The binder covers two neighbouring surfaces on a DUF2695 domain-containing protein from Actinomycetes: a helix rich in lysine and arginine, and a hydrophobic patch with an acidic rim. All structures and binding changes here come from computational prediction, with nothing measured in the lab.

Target sequence: MAVPPDKARRKQIRDQYKRAEREARAAALPMSREQLAELVEFVGDLVVSEGCDHTLRHTQVWIRAHDLEWTPIAGGLAELGGYCDCEVVMNCDPEDVFD

Starting minibinder, 91 residues: MLREKLVELKEAFSELVFTGDMKYLLRFRKLYREIMDAIDDLDDDAADLLEDIMKRARRVMMRFLKLGRGGVDPEEISKEFDEIVNEFLNQ

The two are predicted to dock like this:
Amino acid sequence: MAVPPDKARRKQIRDQYKRAEREARAAALPMSREQLAELVEFVGDLVVSEGCDHTLRHTQVWIRAHDLEWTPIAGGLAELGGYCDCEVVMNCDPEDVFD
Amino acid sequence: MLREKLVELKEAFSELVFTGDMKYLLRFRKLYREIMDAIDDLDDDAADLLEDIMKRARRVMMRFLKLGRGGVDPEEISKEFDEIVNEFLNQ
């Protein structure tokens, strides 16, 4: 057998829990997966080149440049643990939120 | 393969803390995901241990990001991180 029955059941339970958690996180953020991916890439590049000042300054630049509403997005990022640009990069990866 | 990624995770955290170069944050994030994806291939006891270790390791990284290099002792926080990851590597 490739996978023991106990291991398969544990994986099923873990996958079910992960899916419910992702759905809750995605619901908190009014952005598409593609928008979040572009945001995180933009912020990551700037954090590497310019650093993080413990605020969402680079994040806010991207959001405003794309004519999105800052307040609801900042709230969704905070729900995900993204209170500064570094935390957005670390905690708000689209694979963690949507996949 | 998993053990190599855990060693690389320690190295990425150490480099970030001692140099402040944020490319190591991106490297850490990539490694973190790869390690978490590998958990499904482990037996239950190893998976439980690794999940606990990775949660604790992530908490140390988040503390570093919140405090910044000037708010931490790089040797102490790097040692703390290493000790957590070594709980898995030394079993």

Binder helices 2 and 3 form the interface. Their M22, L25, L26, F28, Y32 and L65 cover target V47, V48, C86, V89 and M90, while acidic binder residues face target K7, R10, K11 and R14. Each variant makes one substitution in the reference, meaning the best binder so far.

## Variant 1: R29Y

The prediction for R29Y, in helix 2, is that binding goes down. Tyrosine keeps arginine's hydrogen bond to the backbone of target V89 and adds one to that of M90, but gives up the salt bridge to D93. The binder also shifts, rearranging its hydrophobic contacts, so the lost charge may be only part of the cause.

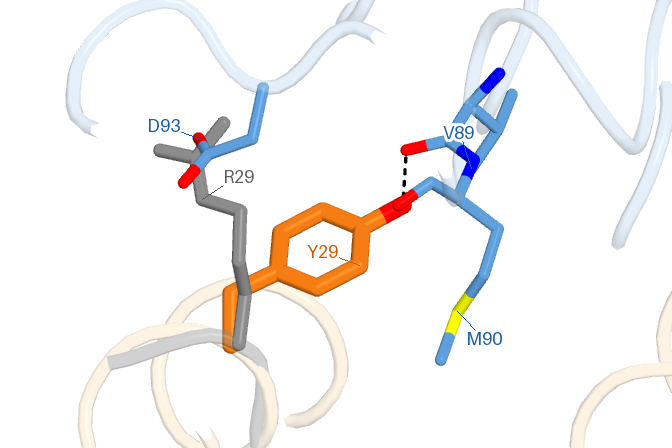
R29Y beside target V89, M90 and D93, with the old side chain gray, the new one orange and target residues blue. Here and below, any dashes link polar atoms that lie close in one sampled model; the text goes by what most predictions agree on, which may be fewer bonds.

## Variant 2: D40E

Judged against the reference, D40E confers essentially no change in predicted binding. This helix 2 aspartate pairs with target K11 but also lies near the negative D15. Glutamate holds no lasting contact, so losing an attraction and a repulsion may roughly cancel.

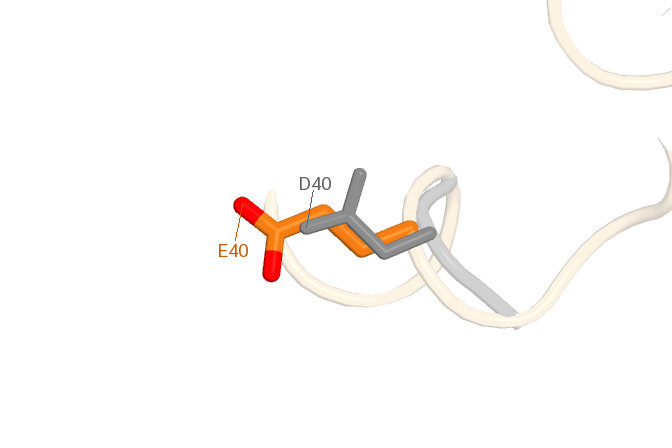
D40E, with no target residue near enough to draw.

## Variant 3: I39E

The modelled grip of the I39E variant neither tightens nor loosens. Isoleucine, in helix 2, only grazes target R14, whereas glutamate forms a salt bridge with K18. That pairing may barely repay the cost of drawing both charges away from water.

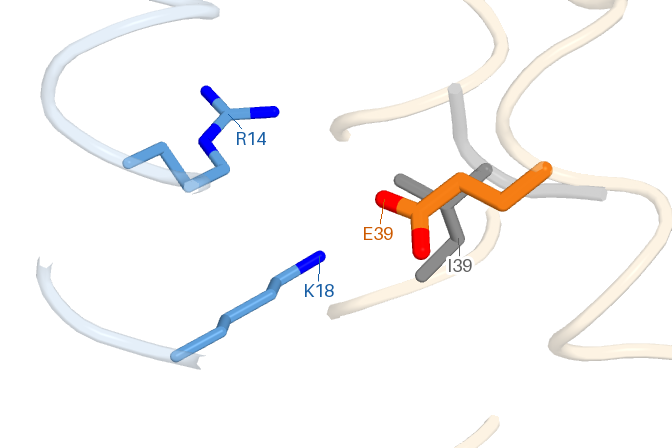
I39E with target R14 and K18.

## Variant 4: D44I

Owing to D44I, the complex is predicted to strengthen greatly, and this variant becomes the reference. The helix 3 aspartate pairs with target R10, while isoleucine lies against K7, R10, K11 and R14, whose long hydrocarbon stems probably suit a nonpolar partner. Binder D43 and D45 also gain salt bridges to target K7 and R10, respectively, although binder D40 loses its bridge to K11.

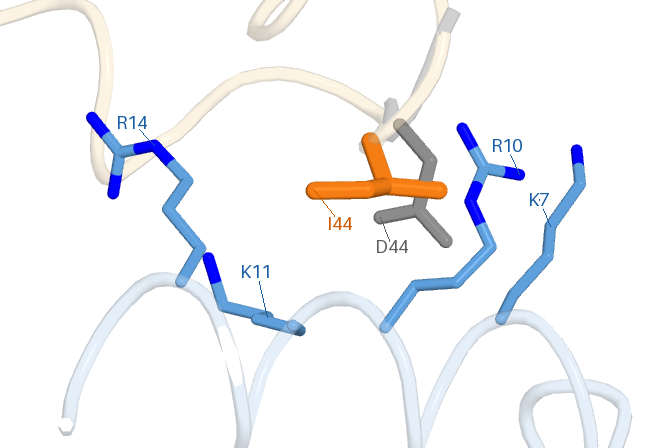
D44I among target K7, R10, K11 and R14.

## Variant 5: E51I

For E51I, the computed call is that binding is down. Glutamate in helix 3 forms a salt bridge with target R14, which isoleucine hardly reaches. Here the charge pair seems to be lost without useful packing in return.

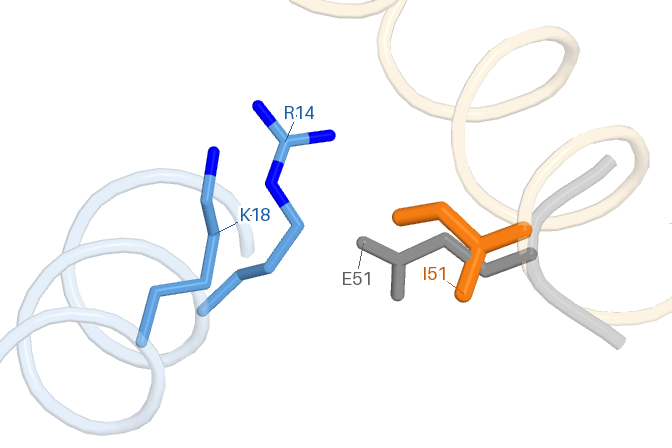
E51I near target R14 and K18.

## Variant 6: M62N

Compared with the reference, M62N confers improved predicted binding, and it is carried forward alongside D44I. Methionine in helix 3 rests against target E87 and N91, whereas asparagine hydrogen-bonds to N91, plausibly a better match for this polar rim. Binder R58 also gains a salt bridge to target D96, and binder M61 settles against target M90.

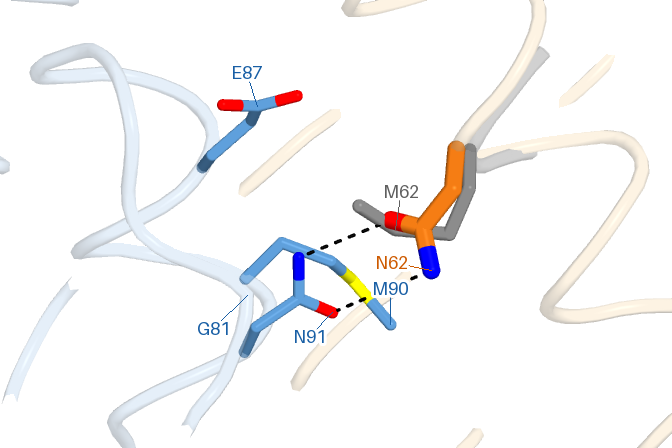
M62N with target G81, E87, M90 and N91.

## Variant 7: L65F

The expected grip of the L65F variant loosens sharply. Both side chains reach from helix 3 to target C86, E87 and M90, so the contacts alone do not explain the drop. The larger, rigid ring may fit this site poorly.

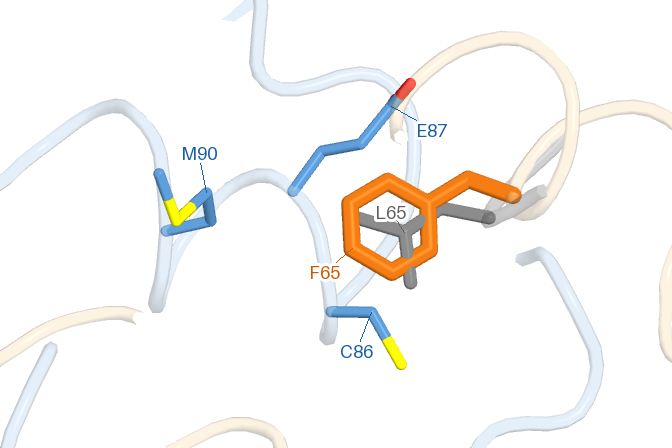
L65F against target C86, E87 and M90.

## Variant 8: I39V

With I39V, the modelled complex stays about as stable as before. Valine, like isoleucine, merely brushes target R14, suggesting that this position contributes little to the interface.

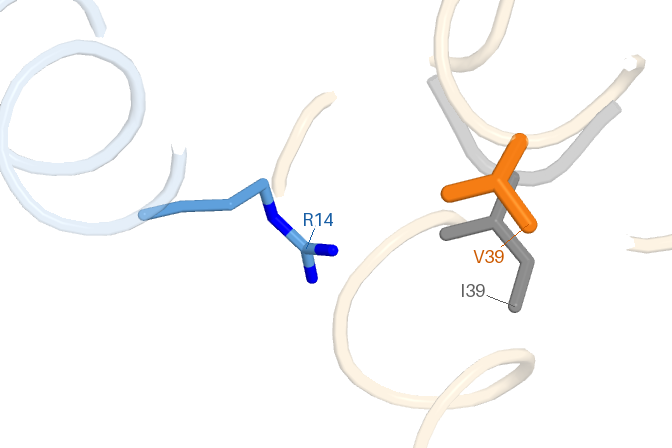
I39V beside target R14.

## Variant 9: D48E

The forecast for D48E is that binding stays flat. Either acid at this helix 3 position forms a salt bridge with target R10, whose flexible side chain can presumably accommodate the extra length.

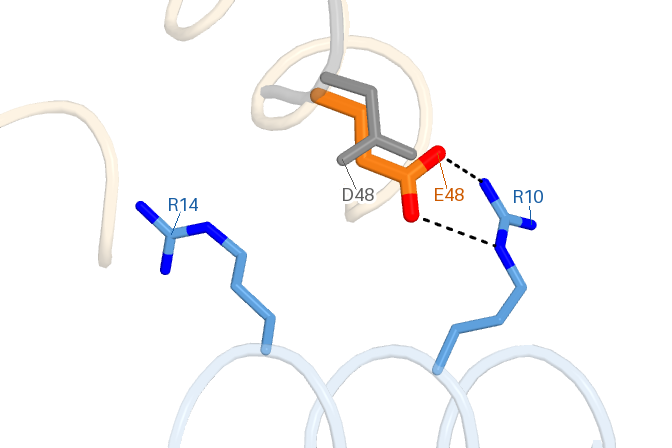
D48E with target R10 and R14.

## Variant 10: R58K

Relative to the reference, R58K brings no real change in computed binding. Arginine in helix 3 hydrogen-bonds to target N91 and pairs with D96, while lysine leans on M90 instead. The new packing may offset the lost polar contacts.

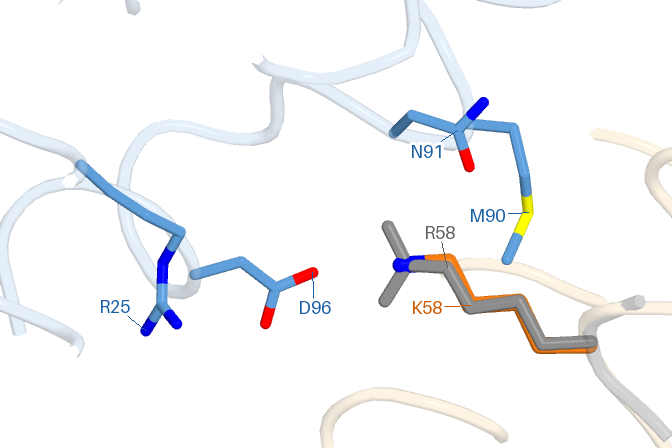
R58K with target R25, M90, N91 and D96.

## Variant 11: D40E

On the reference carrying D44I and M62N, D40E leaves the predicted grip neither tighter nor looser. Aspartate now has a backbone hydrogen bond with target K11 and a salt bridge with R14. Glutamate bridges to K11 instead and remains near the negative D15, apparently an even trade.

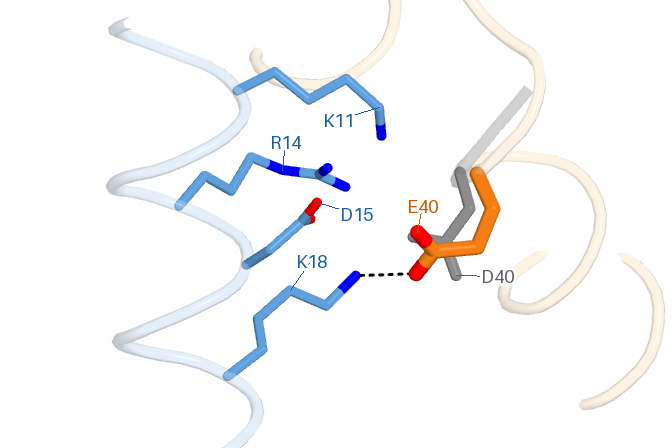
D40E near target K11, R14, D15 and K18.

## Variant 12: N62H

Owing to N62H, the modelled complex weakens greatly. Histidine loses the hydrogen bond to target N91 and only skims E87 and N91, while binder M61 comes away from target M90. Together with the methionine comparison, this suggests that the site prefers a compact hydrogen-bonding side chain.

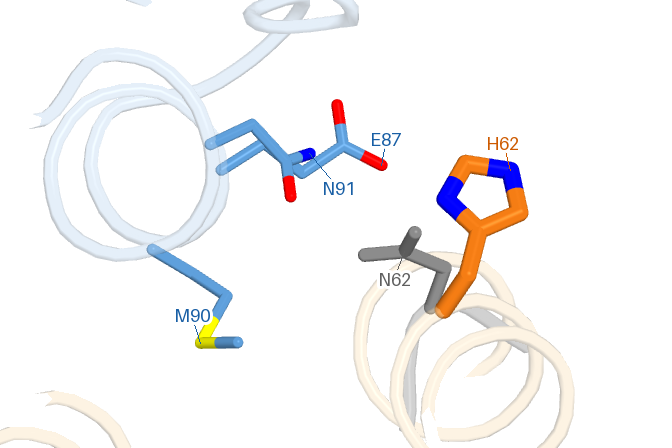
N62H beside target E87, M90 and N91.

## Variant 13: D43P

The call for D43P is that predicted binding is down. Aspartate, in the loop before helix 3, forms a salt bridge with target K7, whereas proline finds no consistent partner. The missing charge is a likely cause, and proline may also constrain the loop.

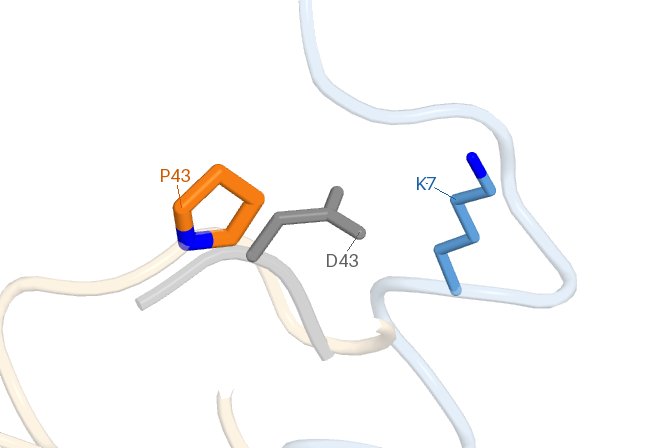
D43P near target K7.

## Variant 14: L26F

Judged against the reference, L26F confers much diminished binding in the prediction. Leucine in helix 2 sits on target V48. Phenylalanine also reaches G44 and V89, but binder Y32 loses contact with target M90. The added bulk may disturb how the helix lies across the patch.

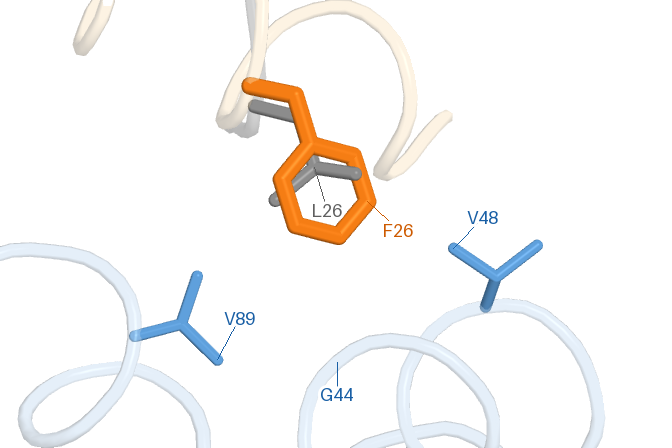
L26F against target G44, V48 and V89.

## Variant 15: I44W

The computed grip of the I44W variant loosens. Isoleucine nestles among target K7, R10 and K11, while tryptophan rests only on R10. Binder D43 and D45 lose their salt bridges to target K7, and binder Y32 leaves target M90, although binder R58 gains contact there. Shape appears to matter as well as hydrophobicity.

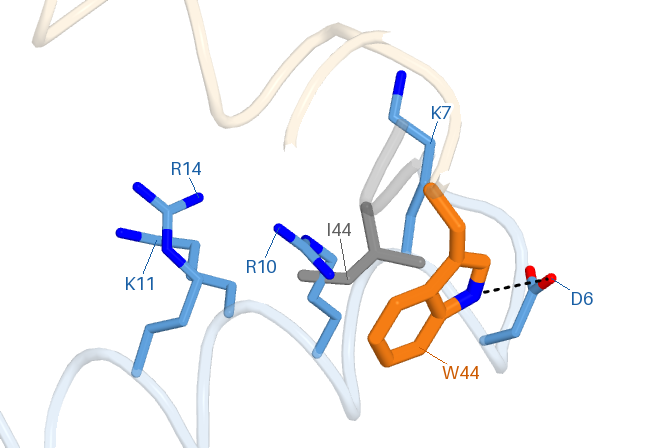
I44W with target D6, K7, R10, K11 and R14.

## Variant 16: K66R

With K66R, the complex is expected to hold much as before. Lysine in helix 3 makes only glancing contact with target H54 and E87, whereas arginine lies against Y83 and forms a salt bridge with E87. The contacts do not explain why no benefit follows.

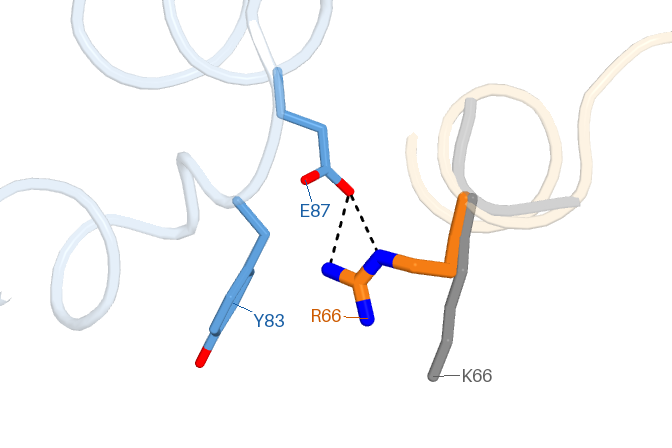
K66R beside target Y83 and E87.

## Variant 17: M61Y

For M61Y, predicted binding is down. Tyrosine in helix 3 keeps methionine's contact with target M90 and adds a hydrogen bond to N91. However, binder R58 loses its salt bridge to target D96, and binder R29 no longer rests on target D93. These losses may outweigh the new bond.

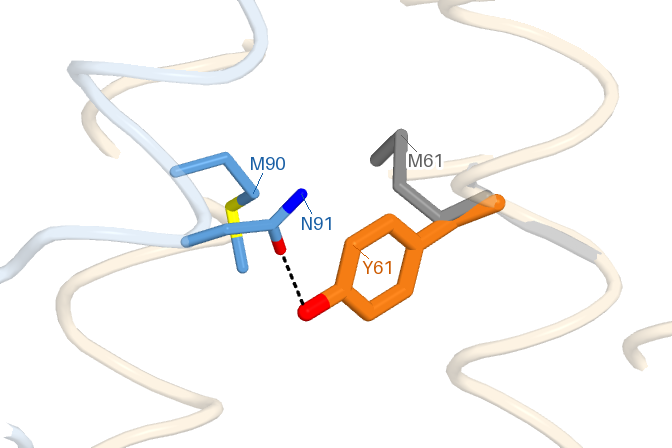
M61Y with target M90 and N91.

## Variant 18: K23V

Against the reference, K23V makes no appreciable difference to modelled binding. Both side chains scarcely reach target V48 from helix 2, consistent with a peripheral position.

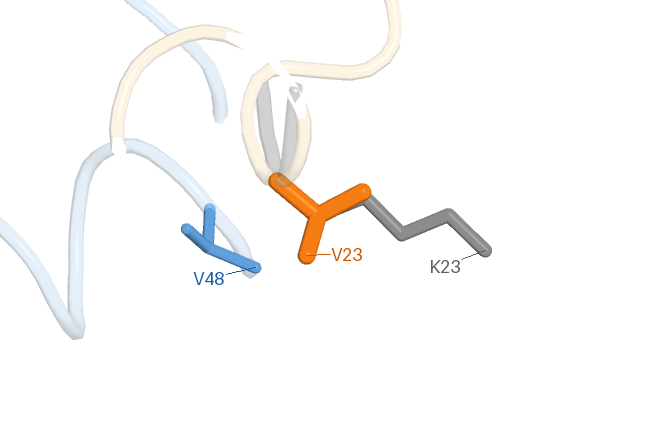
K23V near target V48.

## The resulting binder

The best design carries D44I and M62N. It is predicted to bind far better than the starting binder, and its interface is modelled with confidence.

Final sequence: MLREKLVELKEAFSELVFTGDMKYLLRFRKLYREIMDAIDDLDIDAADLLEDIMKRARRVMNRFLKLGRGGVDPEEISKEFDEIVNEFLNQ

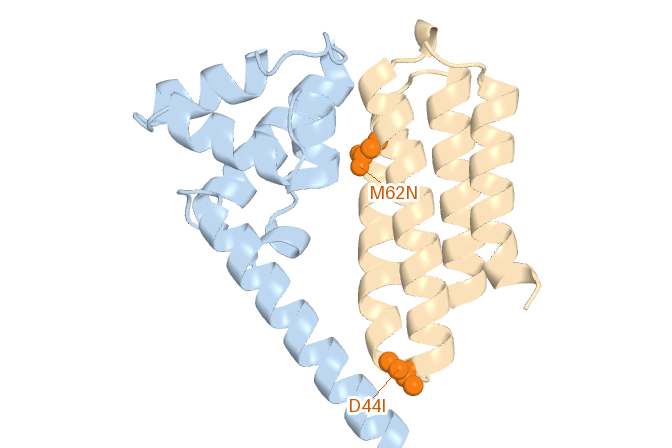
The whole final complex, with the target pale blue, the binder pale orange and the D44I and M62N side chains as orange spheres.

## What this target wants

Along the target's basic helix, the predictions favor a moderately sized hydrophobic side chain surrounded by acids. Binder I44 lies against target K7, R10 and K11, and fares better than aspartate or tryptophan. Binder D43, D45, D48 and E51 supply the surrounding salt bridges, with either acid acceptable at position 48.

Over the target's hydrophobic patch, binder M22, L25, L26, F28, Y32, M61 and L65 provide the cover. Where tested, the predictions prefer the existing aliphatic side chains: leucine at 26 and 65, and methionine at 61. At the polar rim, they favor arginine at binder position 29, near target D93, and a small amide at binder position 62 to hydrogen-bond with target N91.

The predictions argue against the larger rings tried at binder positions 26, 29, 44, 61, 62 and 65, and against trading the acids at 43 and 51 for proline and isoleucine. Positions 23, 39, 40, 58 and 66 tolerate the substitutions tried, and an extra salt bridge at 39 or 66 brings no predicted gain.